Q: The target is the flagellar protein FliT from a Verrucomicrobiales bacterium: MKPPVEESHQDHLSSLQEWQRLTNAETLAIEAGHWDELAQLHTAKGDLKSQMECQDFSSVDPKWKTEIVAGEERNRDLLQEKLDDLQLRLNEGTRSINNIQRVHRAYGHQPLHERQTTPIWHQVT

The starting minibinder is: QPLSPEERYAENRRYRREASQIARLMIVWADEDMVFIPRLSGGDDEGVLRYLLSLLRFLLRARRQ

Co-folded model of the target and the binder:
């Protein structure tokens, strides 16, 4: 029977390697638009964060901090790109719907409403 | 091929649902990095401070969704 042995040096290297594996898997999930998978990977990284906070990495090349930050920045930028693309598509769809409504309003009804019910709730247009 | 009005509405709703899902992930992501990254670095590295500031922009963008 092999008990789980805490080998602190190998645990540190394993944790950093697993972090990089999960970060790379997140990149692939973002690129593919697999958002449920991304959520699961992020939860797994959360568990790993708790483990890593109990470890001493002073014997490891200190570049690991820079690599973690860079990986997080890359995935954040990719997420932002995906959201920007969706917002562009949403804006185009909303404009099309609003144009139809403006045509119907101009032909079928004289708007008696002013914007007094929405003066502070103005919408960007 | 132009979409029918029904298809355009359904497509817009699909995009909105997906964007909301991404925004929720971005918020969780930013909240966790706001805690974890400073702990990792000791909290006063200029590079870490610059990263945390960029996270505020990221979080703000997600909340505007």
């Amino acid at each position: 029977m092999k008990p789980p042995v805490e080998e602190s040096h190998q645990d540190h290297l394993s944790s950093l390697q697993e972090w990089q594996r999960l970060t790379n898997a997140e990149t692939l999930a973002i690129e593919a638009g697999h958002w449920d998978e991304l959520a699961q990977l992020h939860t797994a990284k959360g568990d790993l964060k708790s483990q890593m906070e109990c470890q001493d990495f002073s014997s490891v090349d200190p570049k690991w901090k820079t690599e973690i930050v860079a990986g997080e920045e890359r995935n954040r930028d990719l997420l932002q790109e995906k959201l920007d693309d969706l917002q562009l598509r949403l804006n185009e769809g909303t404009r099309s719907i609003n144009n139809i409504q403006r045509v119907h309003r101009a032909y079928g009804h004289q708007p008696l409403h002013e914007r007094q019910t929405t003066p502070i709730w103005h919408q960007v247009t | 091929q132009p979409l029918s009005p029904e298809e355009r509405y359904a497509e817009n709703r699909r995009y909105r649902r997906e964007a909301s899902q991404i925004a929720r992930l971005m918020i969780v992501w930013a909240d966790e990095d706001m805690v974890f990254i400073p702990r990792l670095s000791g909290g006063d590295d200029e590079g870490v401070l610059r990263y945390l500031l960029s996270l505020l922009r990221f979080l703000l963008r997600a909340r505007r969704q």

A: All structures and binding changes here are computed, not measured.

Q: In the first round, is the Y15V/D33N variant a weaker or stronger partner for the target?

A: Far weaker, the predictions say. Binder Val15 touches target Leu86, Arg89 and Leu90 as tyrosine did, but is much smaller. Binder Asn33 trades a salt bridge to target Lys49 for a hydrogen bond, and the pose shifts. Either substitution could be responsible.

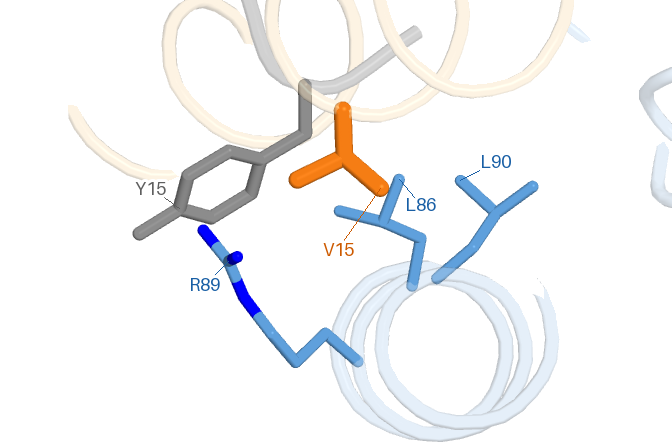
Y15V beside target Leu86, Arg89 and Leu90, with the old side chain gray, the new one orange and target residues blue. These views use one predicted model apiece and draw its polar contacts as dashes; the text counts only contacts that most of the models share.

Q: Compare M26R with the starting design: which binds more tightly?

A: The starting design, by a wide predicted margin. Binder Met26 lies against target Leu79 and Leu83, while the arginine variant cannot be placed reliably. That greasy patch probably tolerates a charge poorly.

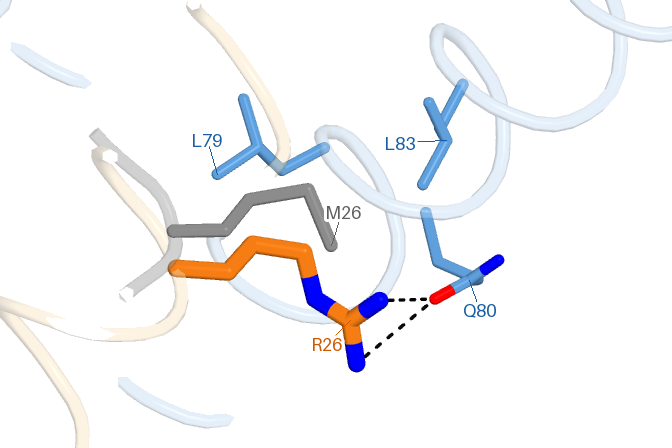
M26R near target Leu79, Gln80 and Leu83.

Q: What's M26I/S54Y likely to do to binding?

A: Likely diminish it greatly. Again, no dependable pose emerges. Branched isoleucine may fit the target's leucines less well than flexible methionine, or tyrosine may be too bulky where binder Ser54 hydrogen-bonds to target Arg76.

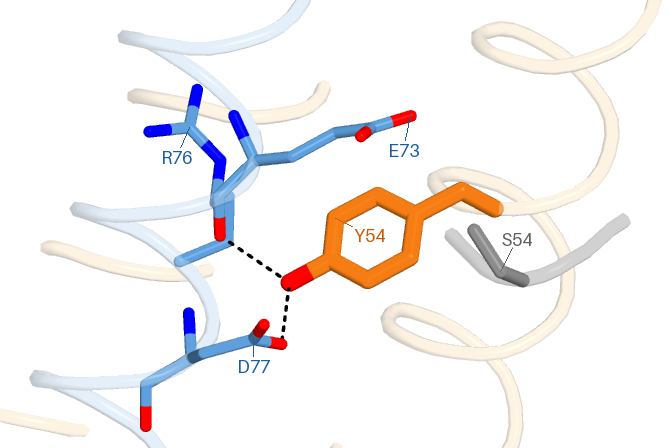
S54Y near target Glu73, Arg76 and Asp77.

Q: Does E32R make a weaker or stronger partner?

A: Stronger, it is predicted, and it becomes the best design so far. Binder Glu32 paired with target Lys49. Arginine keeps the hydrogen bond to target His42, reaches Trp19 and forms salt bridges with Glu26 and Glu72, which plausibly outweigh the repulsion from nearby Lys45. Binder Asp33 also switches its salt bridge from target Lys49 to Arg76.

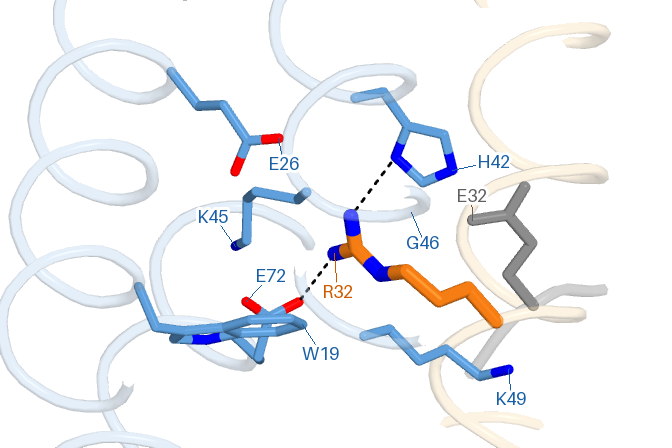
E32R among target Trp19, Glu26, His42, Lys45, Lys49 and Glu72.

Q: Which binds more tightly, R32H/L40K or the best design so far?

A: The best design so far, by a large computed margin. Binder His32, shorter and mostly neutral, loses the salt bridges and only grazes the target. Binder Leu40 rested against target Phe57 and Ile68, whereas lysine finds no stable partner. The pose moves, and both losses may contribute.

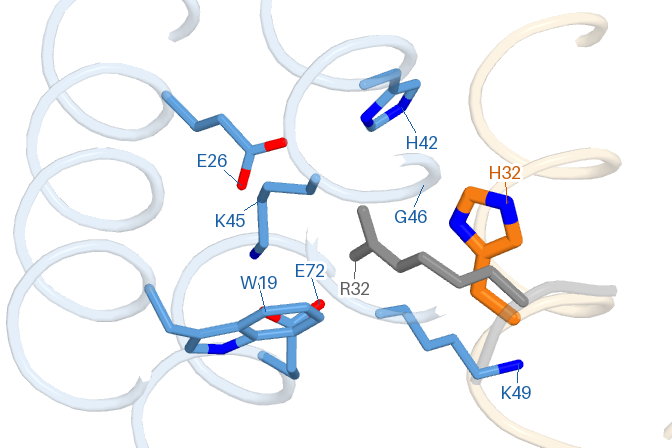
R32H among target Glu26, His42, Gly46, Lys49 and Glu72.

Q: What should E6D/L40A do to binding?

A: Likely reduce it sharply. Binder position 6 has no lasting target contact either way. Binder Ala40 touches target Val69 in place of Phe57 and Ile68. Lost hydrophobic bulk is the likelier cause, though it is not isolated.

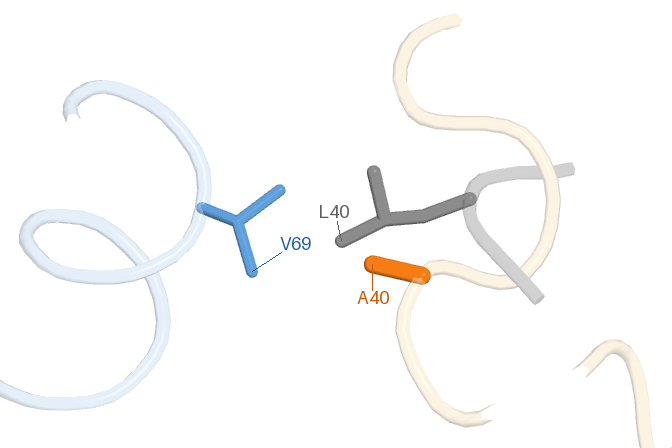
L40A near target Val69, with the old binder laid onto the new pose.

Q: Is I37N a weaker or stronger partner?

A: Much weaker, according to the model. Binder Ile37 leaned on target Glu72, while asparagine just brushes Val69. The pose shifts, and distant binder Asn12 lets go of target Gly93 and Thr94. The nonpolar side chain may help seat the whole helix.

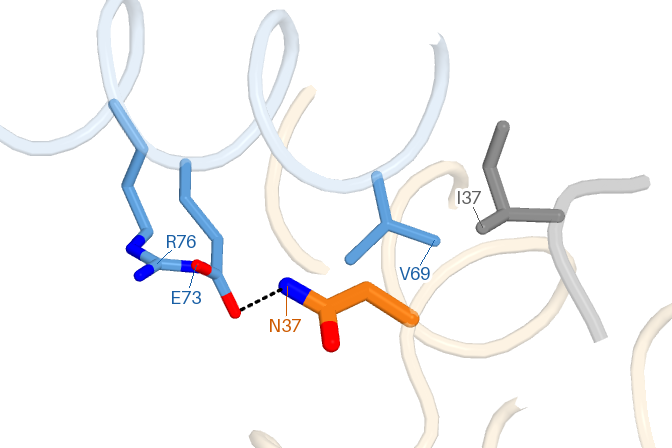
I37N near target Val69, Glu73 and Arg76, with the old binder laid onto the new pose.

Q: Compare Y9F/R16H with the best design so far: which holds on more tightly?

A: Neither; their predicted binding looks equivalent, so the pair is not kept. Binder Phe9 stays against target Ile97 but lacks tyrosine's hydrogen bond to Gln101. Binder His16 sits against target Leu90, which arginine scarcely reached. These changes may be minor, or may cancel.

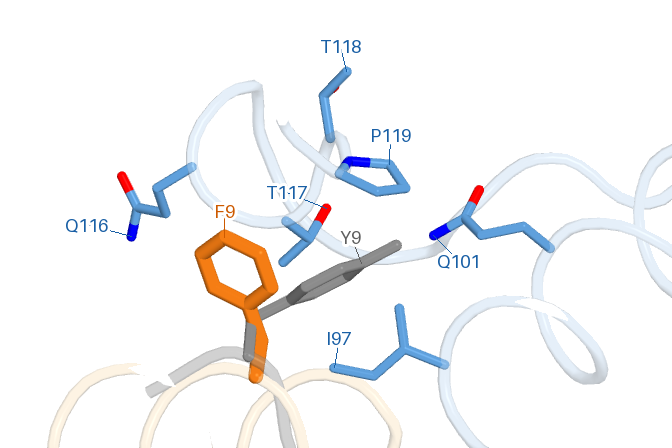
Y9F near target Ile97 and Gln101.

Q: What's L25I/F36Y likely to do?

A: Likely weaken binding severely. Binder Leu25 nestled against target Trp35 and Ala39, and binder Phe36 against target Trp19, Lys49 and Met52. The variant has no trustworthy pose, so contacts cannot show whether the altered branching or the added hydroxyl is at fault.

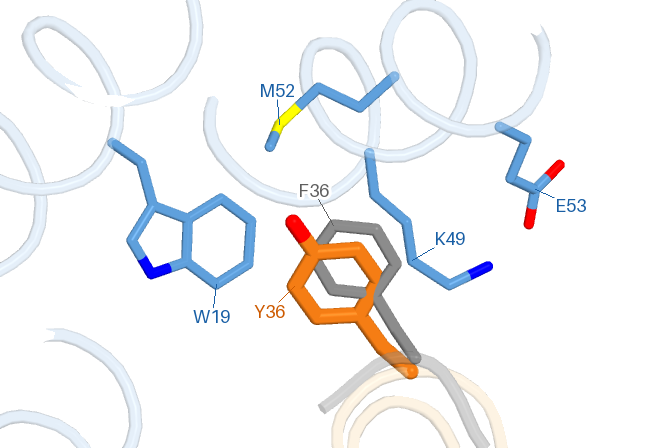
F36Y near target Trp19, Lys49, Met52 and Glu53.

Q: Is Y9R/Y15L a weaker or stronger partner?

A: Apparently neither in the predictions, and it is set aside. Binder Arg9 still touches target Ile97, without the bond to Gln101. Binder Leu15 keeps target Arg89 and Leu90 but loses Leu86, while binder Glu11 gains a salt bridge to that arginine. Neither aromatic ring seems essential.

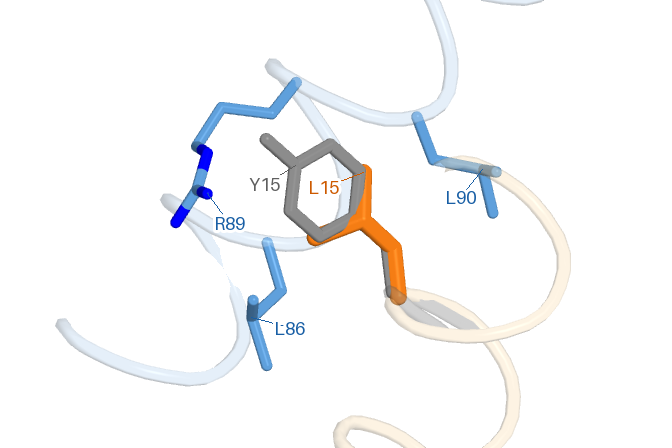
Y15L beside target Leu86, Arg89 and Leu90.

Q: Which binds more tightly, V35D/R39I or the best design so far?

A: V35D/R39I is predicted to, and both substitutions carry forward. Binder Val35 had no regular partner, but aspartate meets target Lys49, a suitable opposite charge. Binder position 39 makes no steady contact before or after. Binder Arg32 also gains a hydrogen bond to the backbone of target His42. The credit cannot be divided between the substitutions.

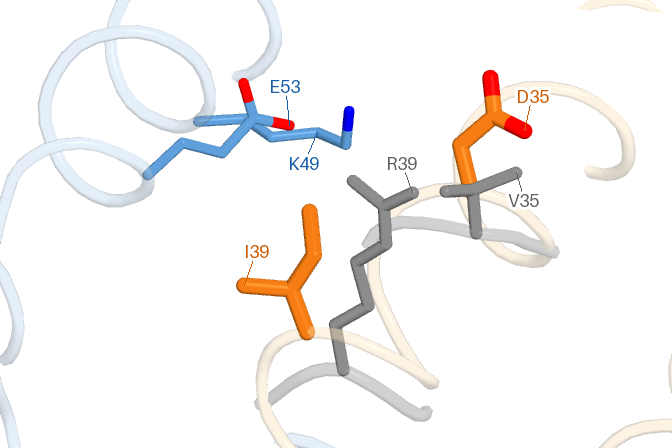
R39I and V35D near target Lys49 and Glu53.

Q: What would Y9F/Y51D do to binding?

A: Likely lower it a great deal. Binder Phe9 again retains target Ile97 and loses Gln101. Binder Tyr51 spanned target Val69, Glu73 and Arg76, but aspartate hardly reaches Val69, and other contacts along the second helix disappear. Since Y9F was tolerated alongside R16H, suspicion falls on Y51D.

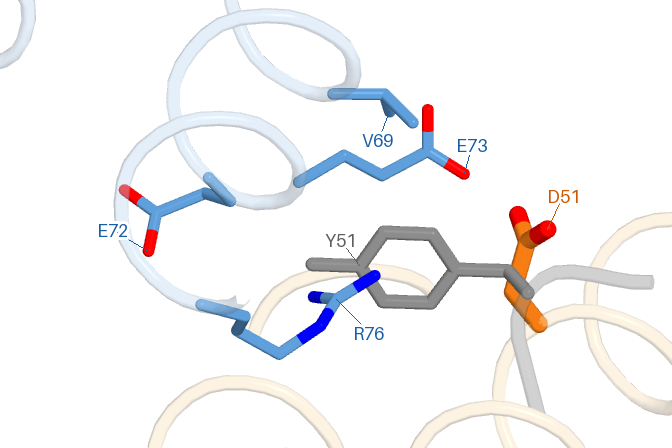
Y51D near target Val69, Glu72, Glu73 and Arg76.

Q: Is Y15D/F58A a weaker or stronger partner?

A: Weaker, the model suggests. Binder Asp15 keeps target Leu86 and Leu90 and adds a salt bridge to Arg89. Binder Phe58 covered target Arg76 and Leu79, while alanine only skims Arg76. The new charge pair seemingly cannot make up for the lost hydrophobic surface.

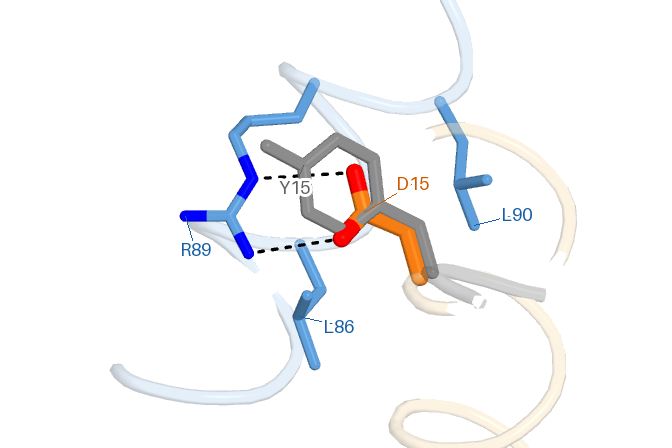
Y15D beside target Leu86, Arg89 and Leu90.

Q: Between R61D and the best design so far, which binds more tightly?

A: The best design so far is expected to. Binder Arg61 lay along target Gln80 and Leu83 and formed a salt bridge with Asp84. Aspartate offers only a hydrogen bond to Gln80, so this spot probably prefers a long, positive side chain.

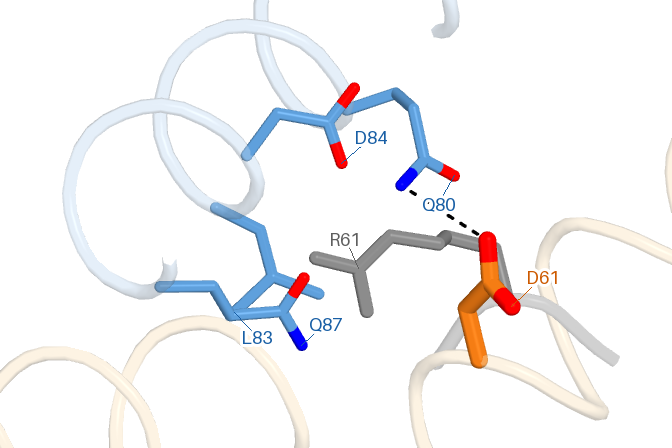
R61D near target Gln80, Leu83, Asp84 and Gln87.

Q: What's W29Q/F36L likely to do to binding?

A: Likely enhance it, and both substitutions are kept. Binder Trp29 touched target Glu26, Leu38 and His42, whereas glutamine hydrogen-bonds to the backbone of Glu72 and rests against Arg76. Binder Leu36 keeps target Trp19 and Lys49 but gives up Ile68. Binder Leu25 now reaches target Leu38 and His42, and binder Ile39 reaches target Met52. Together, the smaller side chains may let the helix settle more snugly.

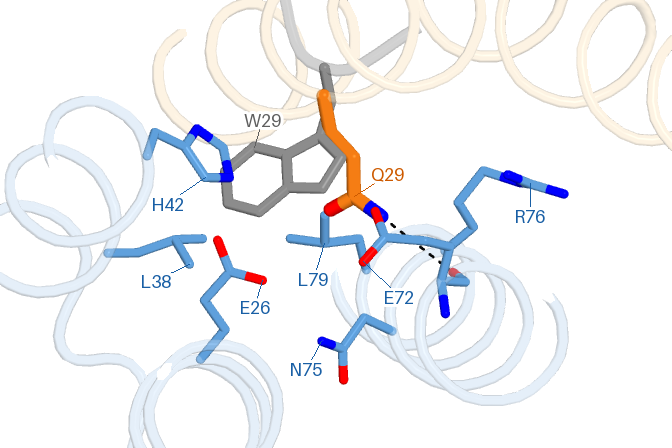
W29Q among target Glu26, Leu38, His42, Glu72 and Arg76.

Q: Is N12R/F58A a weaker or stronger partner?

A: Far weaker, by prediction. Binder Asn12 fitted against target Gly93 and Ile97 and hydrogen-bonded to Thr94. Arginine, perhaps too long for that spot, moves to target Leu90 and bonds to its backbone. Binder Ala58 loses target Arg76 and Leu79. Either substitution may account for the drop.

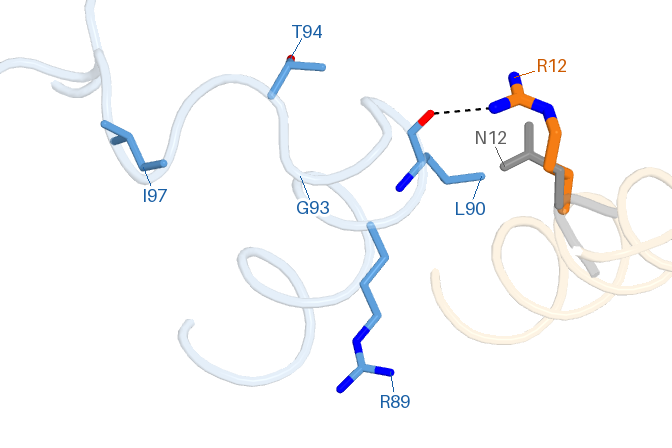
N12R near target Leu90, Gly93, Thr94 and Ile97.

Q: Which design is best overall?

A: The one carrying W29Q/E32R/V35D/F36L/R39I, with a confidently modelled interface and far stronger predicted binding than the start: QPLSPEERYAENRRYRREASQIARLMIVQADRDMDLIPILSGGDDEGVLRYLLSLLRFLLRARRQ

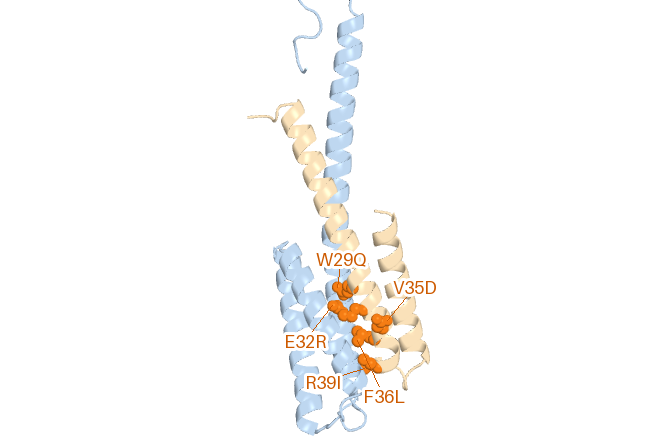
The final complex, with the target pale blue, the binder pale orange and side chains that differ from the start as orange spheres.

Q: What does this target want from a binder?

A: The predictions favor hydrophobic side chains along its helices: binder Leu25 against target Trp35 and Leu38, binder Met26 and Phe58 against target Leu79, binder Leu40 against target Ile68, and binder Tyr51 against target Val69.

They also favor matched charges: binder Arg32 for target Glu26 and Glu72, binder Arg61 for target Asp84, and binder Asp33 and Asp35 for target Arg76 and Lys49. Compact Asn12 suits the binder's approach to target Gly93 and Thr94, and binder Gln29 with Leu36 is preferred over the original aromatics. Binder positions 9 and 16 look more forgiving, and 15 accepts leucine.

The clearest things to avoid in the binder are arginine at 26, asparagine at 37 and aspartate at 61. Shrinking 40, 51 or 58 also looks unfavorable, though that evidence comes only from paired substitutions.